Engineer: The target is the DUF2513 domain-containing protein: MRLDWNLIRTILAHVEAETIKEFLQDMDSLSIWGEGKSPWERLDEKQKTLKSVLGHFEILLDAGILKNGQVTRRSDGSFEFWDFQGVYISMSGHDLLDALRDKTIWEKIKRMSKRSGVSLSWEFIKAAIPIAIQQALKNVS

The starting minibinder is: GRYKVIVEIIKEGRVKYSFAEAEIDDKAVPPDGDLRDSKVLVRVKDAKFPEMEAQVVIFRPLN

Modelled complex:
Amino acid sequence: MRLDWNLIRTILAHVEAETIKEFLQDMDSLSIWGEGKSPWERLDEKQKTLKSVLGHFEILLDAGILKNGQVTRRSDGSFEFWDFQGVYISMSGHDLLDALRDKTIWEKIKRMSKRSGVSLSWEFIKAAIPIAIQQALKNVS
Amino acid sequence: GRYKVIVEIIKEGRVKYSFAEAEIDDKAVPPDGDLRDSKVLVRVKDAKFPEMEAQVVIFRPLN
């Protein structure tokens, strides 16, 4: 699974706002009935979206960006259970969210990754945030 | 026979849909594969919706 940084920003914003339950409920409640696409296609799209969201939660928990959440898988790799009641963002997770929300800072971080040939990992982003802020402040003047 | 199905699950006023596999009598299956009006109930074995009975709404053979 490839990381979707727009989705990560959305997830973190909902955890911060304490609306993650509503976010998941709204996504799960989307109708499969409608014109243009079959119910099979619509449900498949819904399940792919859910799997992507849960996979990102799993990565964010594993990285320590999110705390106090649960995601478990069956032996075949499918998701078995998840619980995000009481989930919260770590201090470093707030730094990530702030960087993702600031288009100037985020674009600089992405450029730093491309120029150095270092993949856009959490460890890279943690190191890049203060540098990108300094560069943005110098360029404004 | 064995079928891939979409089930509709109503819990606490919310409607949810899921894929499942079901054993359905081939004679009880309408040709268009739409069970919404047929009142056929099957047991869904989905860990996300444990032990809830759900209405099968559409289906197709696994093969």
């Amino acid at each position: 699974m490839r990381l979707d940084w727009n989705l990560i920003r959305t997830i973190l914003a909902h955890v911060e706002a304490e609306t993650i339950k509503e976010f998941l409920q709204d996504m799960d409640s989307l109708s499969i009935w409608g014109e243009g696409k079959s119910p099979w296609e619509r449900l498949d799209e819904k399940q792919k979206t859910l799997k992507s969201v849960l996979g990102h939660f799993e990565i964010l928990l594993d990285a320590g960006i999110l705390k106090n959440g649960q995601v478990t898988r069956r032996s075949d790799g499918s998701f078995e259970f998840w619980d995000f009641q009481g989930v919260y963002i770590s201090m470093s997770g707030h730094d990530l969210l702030d960087a993702l929300r600031d288009k100037t800072i985020w674009e600089k971080i992405k450029r730093m990754s491309k120029r150095s040939g270092v993949s856009l990992s959490w460890e890279f982003i943690k190191a890049a945030i203060p540098i990108a802020i300094q560069q943005a402040l110098k360029n404004v003047s | 026979g064995r079928y891939k199905v979409i089930v509709e699950i109503i819990k606490e006023g919310r409607v949810k849909y899921s894929f499942a596999e079901a054993e359905i009598d081939d004679k009880a299956v309408p040709p268009d594969g739409d069970l919404r009006d047929s009142k056929v109930l099957v047991r869904v074995k989905d860990a996300k919706f444990p032990e809830m009975e759900a209405q099968v709404v559409i289906f197709r053979p696994l093969n």

Analyst: All structures and outcomes here are computed predictions, untested by experiment.

Engineer: How does the binder swap p.Phe19Ser, in strand 2, fare?

Analyst: It underperforms the start in silico. Phe19 rests against the target's helical residues Trp40, Leu43, Asp44 and Gln47, while with serine the binder cannot be placed reliably. A small polar group probably cannot cover that surface. The start remains the incumbent.

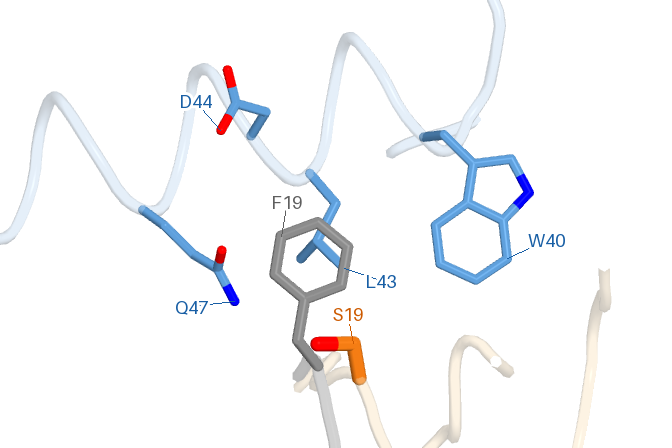
The p.Phe19Ser site, with the old side chain gray, the new one orange, and target Trp40, Leu43, Asp44 and Gln47 blue. Throughout, dashed lines are the polar contacts of just the one model drawn; only those that persist from model to model count as bonds in the text.

Engineer: What about p.Ser18Arg, next door?

Analyst: This candidate outperforms the incumbent in silico and replaces it. Serine only grazes target Leu43 and Gln47, whereas the long, positive arginine forms a salt bridge with target Asp28. Binder Ala47 also gains contact with target Trp82, and binder Lys48 hydrogen-bonds to that tryptophan's backbone. Both regions may contribute.

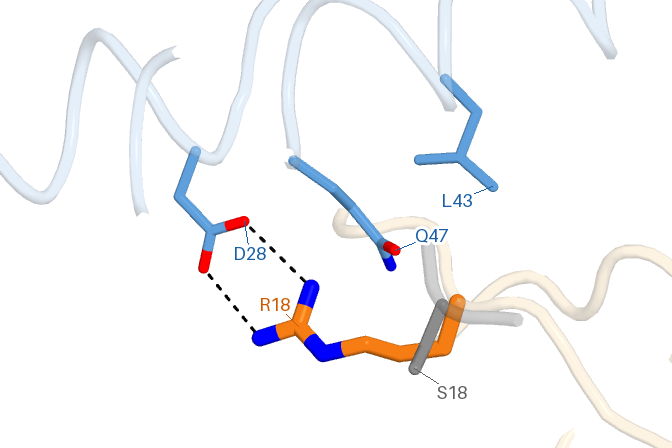
The p.Ser18Arg swap with target Asp28, Leu43 and Gln47.

Engineer: And p.Phe59Ala, in strand 4?

Analyst: In silico it outperforms the incumbent, so it is carried forward. Both side chains merely brush target Trp40, leaving the gain unexplained by contacts.

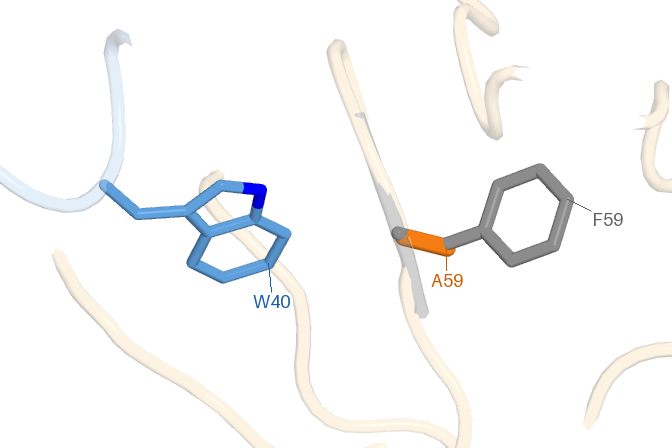
The p.Phe59Ala swap beside target Trp40.

Engineer: What does p.Arg60Met do on that strand?

Analyst: It roughly ties in silico and is not kept. Methionine lies against target Trp40 as arginine does, so losing the charge has little apparent cost in this background.

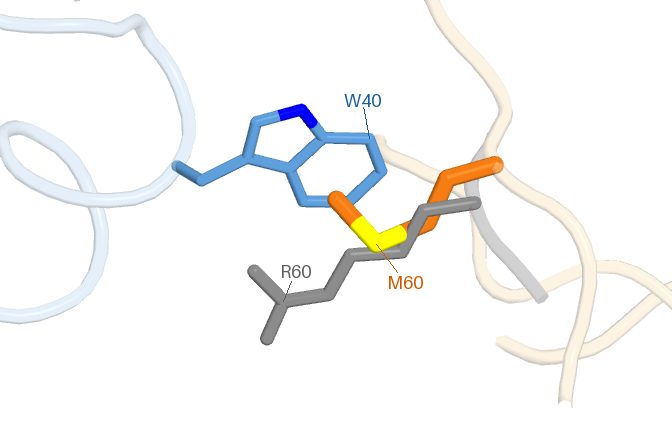
The p.Arg60Met swap beside target Trp40.

Engineer: How about p.Val15Ser, in strand 2?

Analyst: It underperforms by a wide margin in silico and is dropped. Valine only skims target Asp28 and Ser29, yet the serine candidate has no dependable placement on the target. Those contacts do not explain the loss. Valine favors strands, so it may support the binder's own fold.

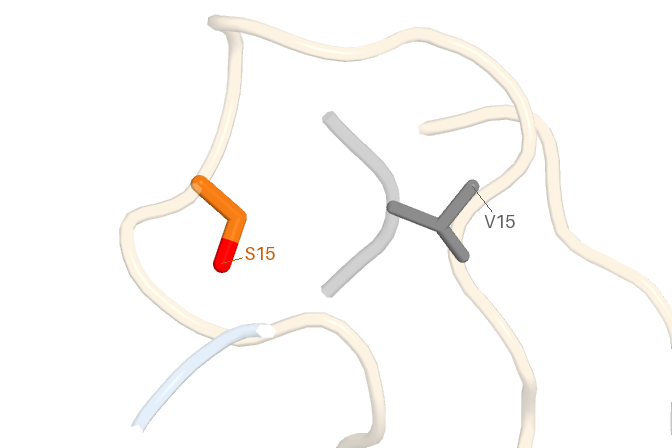
The p.Val15Ser variant laid onto the earlier design's pose.

Engineer: What happens with p.Ala47Gln, in a loop?

Analyst: The candidate is about level in silico, and alanine stays. Glutamine exchanges contact with target Trp82 for target Phe81, while the backbone of binder Val15 gains a hydrogen bond to target Ser29. It looks like an even trade.

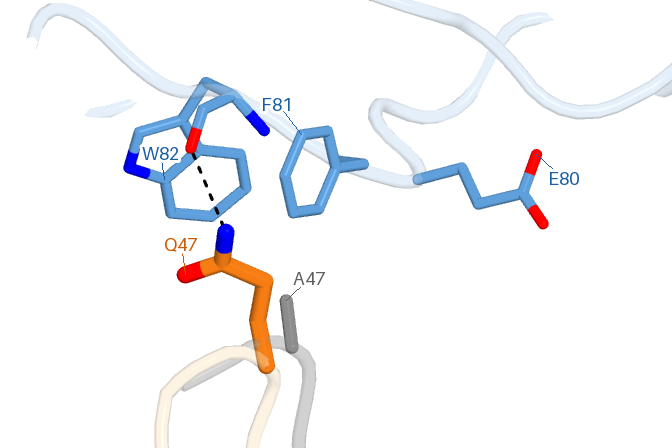
The p.Ala47Gln swap with target Glu80, Phe81 and Trp82.

Engineer: And p.Arg60Lys?

Analyst: Little changes in silico, so arginine remains. Lysine preserves both the positive charge and a long side chain against target Trp40.

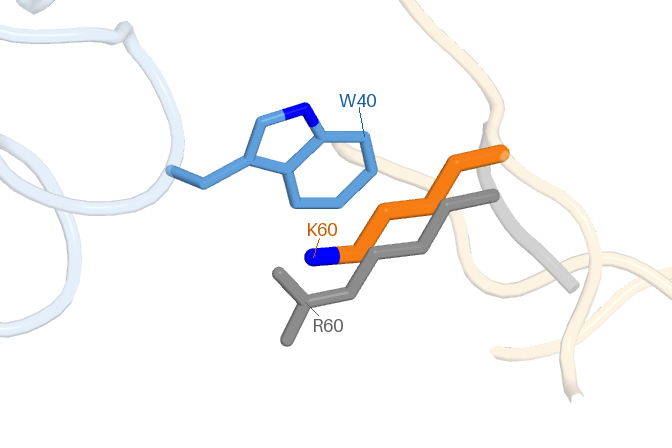
The p.Arg60Lys swap beside target Trp40.

Engineer: What does p.Val5Tyr do in strand 1?

Analyst: It underperforms in silico and is set aside. Neither residue has much contact with target Trp40, but other contacts shift. Binder Glu8 gains a hydrogen bond to target Trp33, and binder Val15 settles against target Ser29 with a backbone hydrogen bond. Meanwhile binder Ile6, Lys16 and Tyr17 lose their packing with target Pro39, Asp28 and Leu43, respectively. The bulky ring may disturb how the sheet sits.

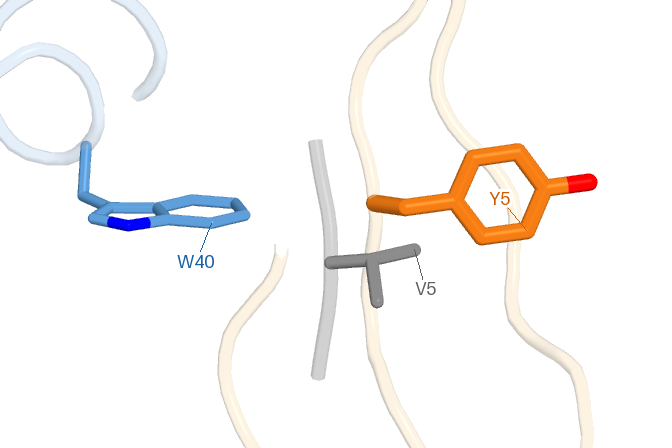
The p.Val5Tyr swap near target Trp40.

Engineer: How does the loop swap p.Asp46Ala compare?

Analyst: It outperforms in silico and becomes the incumbent. Aspartate has no consistent partner, and alanine only just reaches target Arg74. Nearby, however, binder Lys48 gains a hydrogen bond from its backbone to that of target Glu80. Alanine may let the loop align better with that target strand.

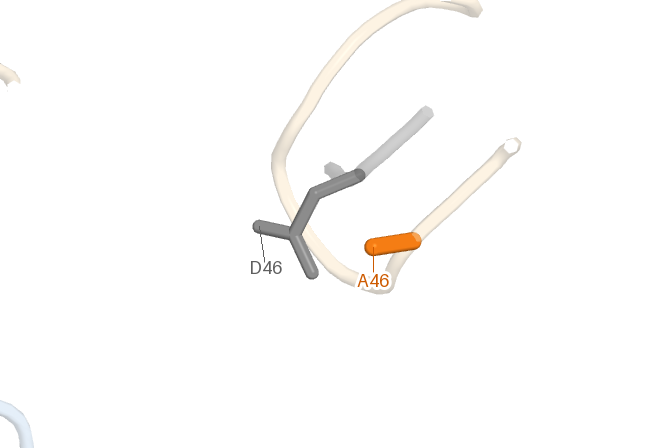
A close view of p.Asp46Ala.

Engineer: What about p.Arg14Lys, in strand 2?

Analyst: The two are comparable in silico, and the incumbent stands. Lysine keeps the salt bridge to target Asp26 but loses contact with target Gln25, suggesting that charge matters more here.

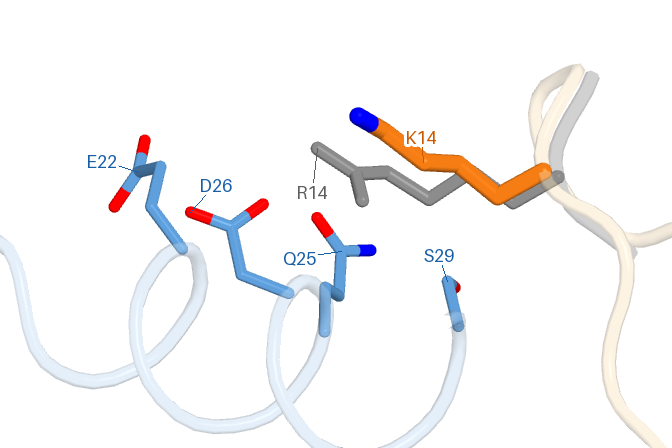
The p.Arg14Lys swap with target Glu22, Gln25, Asp26 and Ser29.

Engineer: And p.Phe19Ile?

Analyst: This candidate underperforms heavily in silico, so phenylalanine stays. Isoleucine retains target Leu43 but loses Trp40, Asp44 and Gln47. Although binder Ile58 picks up target Pro39, the loop gives up its Ala47 contact with target Trp82 and its Lys48 backbone bond with target Glu80. Hydrophobicity alone seems insufficient without the ring's reach and flat face.

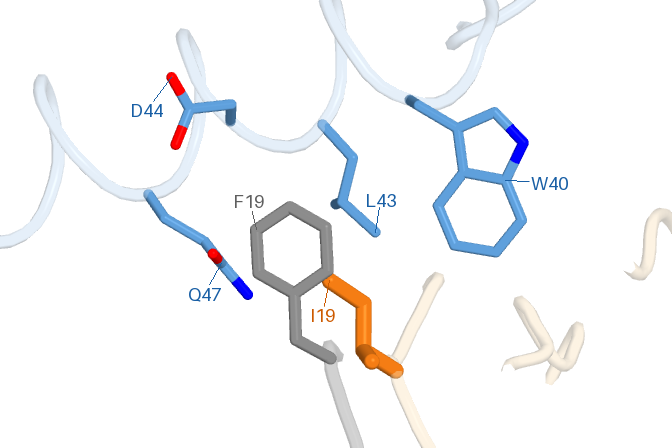
The p.Phe19Ile swap with target Trp40, Leu43, Asp44 and Gln47.

Engineer: How does p.Arg60Met fare on the current incumbent?

Analyst: Here it underperforms in silico and is rejected. Either residue still leans on target Trp40, so the contacts offer no explanation. The same swap is neutral without p.Asp46Ala, which suggests its effect depends on the surrounding sequence.

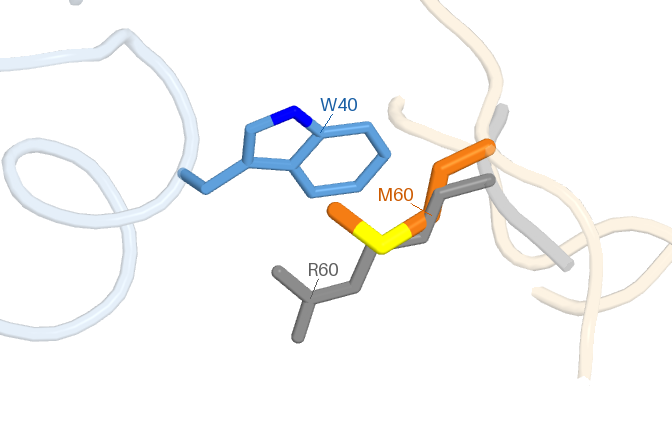
The p.Arg60Met swap with target Trp40.

Engineer: What about p.Lys4Trp, in strand 1?

Analyst: In silico it underperforms, and lysine is retained. Both residues meet target Trp40, but binder Ala47 loses target Trp82 and binder Lys48 loses its backbone bond to target Glu80. The larger ring may shift the binder enough to pull that loop away.

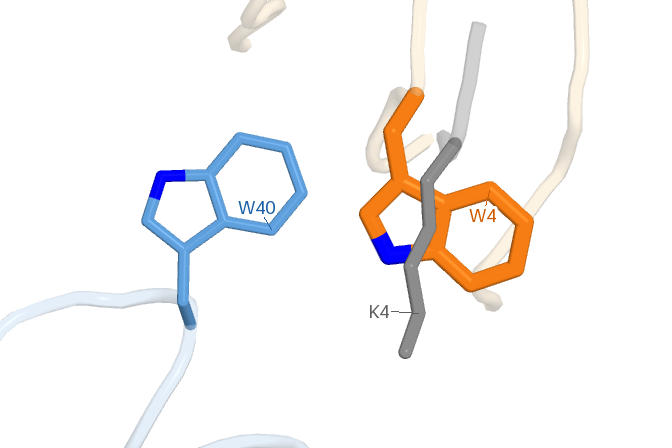
The p.Lys4Trp swap beside target Trp40.

Engineer: And p.Tyr17Trp, in strand 2?

Analyst: It is roughly a draw in silico, so tyrosine stays. Tryptophan keeps target Ile32 and Leu43 and adds Ser31, but forfeits the hydrogen bond to target Trp33. Binder Ile58 gains target Pro39, while those same loop links to target Trp82 and Glu80 disappear. The gains and losses may cancel.

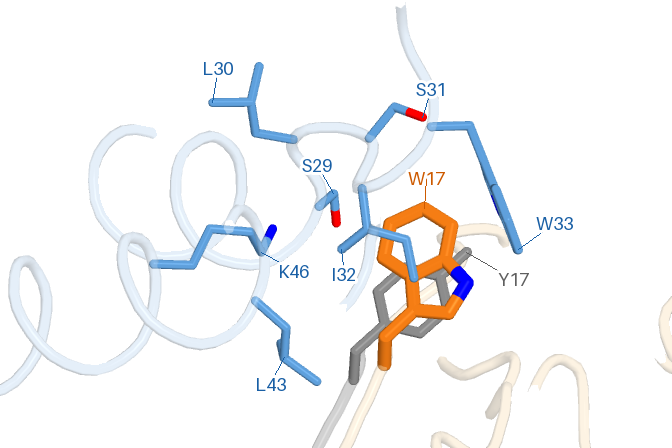
The p.Tyr17Trp swap among target residues including Ser31, Ile32, Trp33 and Leu43.

Engineer: What does p.Ile58Val do in strand 4?

Analyst: It performs much like the incumbent in silico and is not adopted. The smaller valine holds target Trp40 and adds target Trp33, which binder Tyr17 now also rests against. Either branched hydrophobic residue appears adequate.

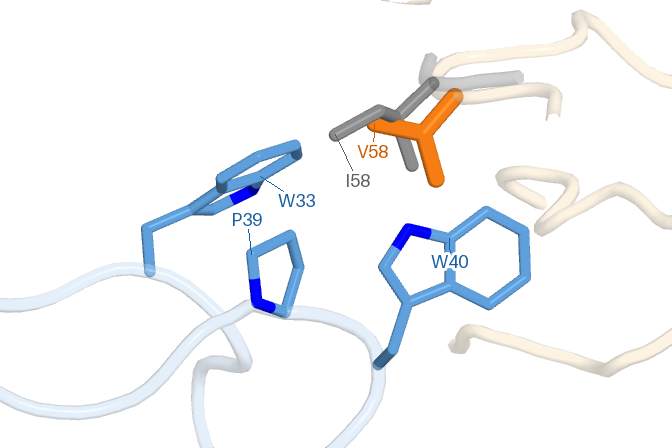
The p.Ile58Val swap with target Trp33, Pro39 and Trp40.

Engineer: How about p.Lys16Tyr, in strand 2?

Analyst: This candidate outperforms the incumbent in silico and takes its place. Tyrosine gives up the salt bridge to target Asp28 but lies against both Asp28 and Ser29. Binder Arg18 still pairs with that aspartate, perhaps making lysine's charge dispensable. Binder Arg14 gains hydrogen bonds to target Gln25 and Ser29, although binder Lys45 comes near target Arg74, a potentially repulsive pairing.

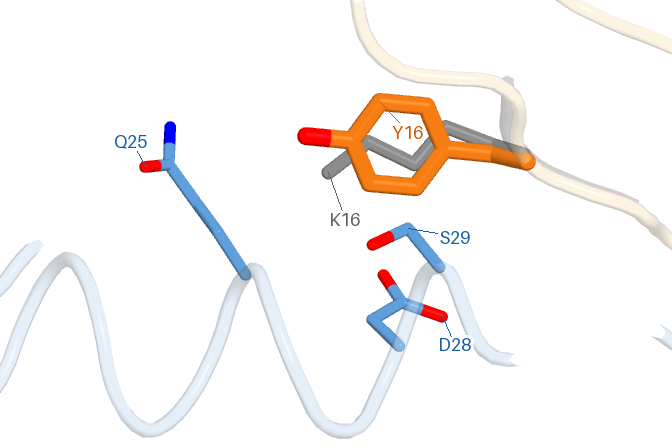
The p.Lys16Tyr swap with target Gln25, Asp28 and Ser29.

Engineer: Which design is best overall?

Analyst: The one carrying p.Lys16Tyr + p.Ser18Arg + p.Asp46Ala + p.Phe59Ala. It far outperforms the start in silico, and its interface is predicted with confidence.

Its sequence is: GRYKVIVEIIKEGRVYYRFAEAEIDDKAVPPDGDLRDSKVLVRVKAAKFPEMEAQVVIARPLN

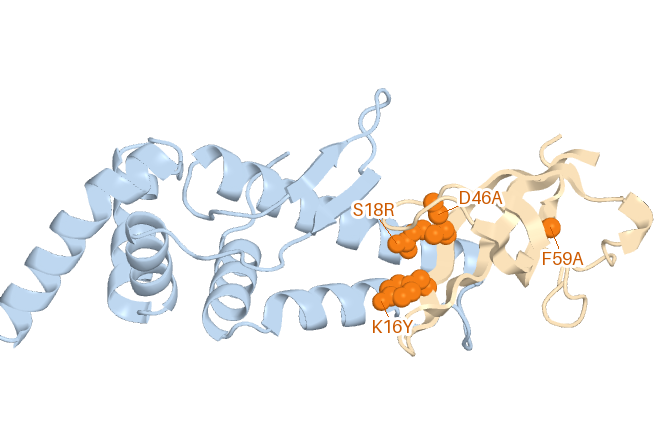
The final complex, with the target pale blue, the binder pale orange, and side chains that differ from the start as orange spheres.

Engineer: What does this target want from a binder?

Analyst: The predictions favor nonpolar coverage of target Ile32, Trp33, Pro39, Trp40 and Leu43. On the binder, that means phenylalanine at 19, an aromatic ring at 17 and branched hydrophobic residues at 6, 57 and 58. The long chains of binder Lys4, Arg36 and Arg60 also line the target's tryptophans, though positions 6, 36 and 57 are judged from contacts alone.

Along target Gln25 to Ser29, they favor positive binder residues at 14 and 18, pairing with target Asp26 and Asp28, plus tyrosine at binder position 16. They also favor alanine at binder positions 46 and 59, and a loop whose residues 47 and 48 lie along target Glu80 to Trp82.

The swaps they disfavor most are isoleucine at binder position 19 and serine at 15. Serine at 19, tryptophan at 4, tyrosine at 5 and, once Ala46 is present, methionine at 60 are also predicted liabilities.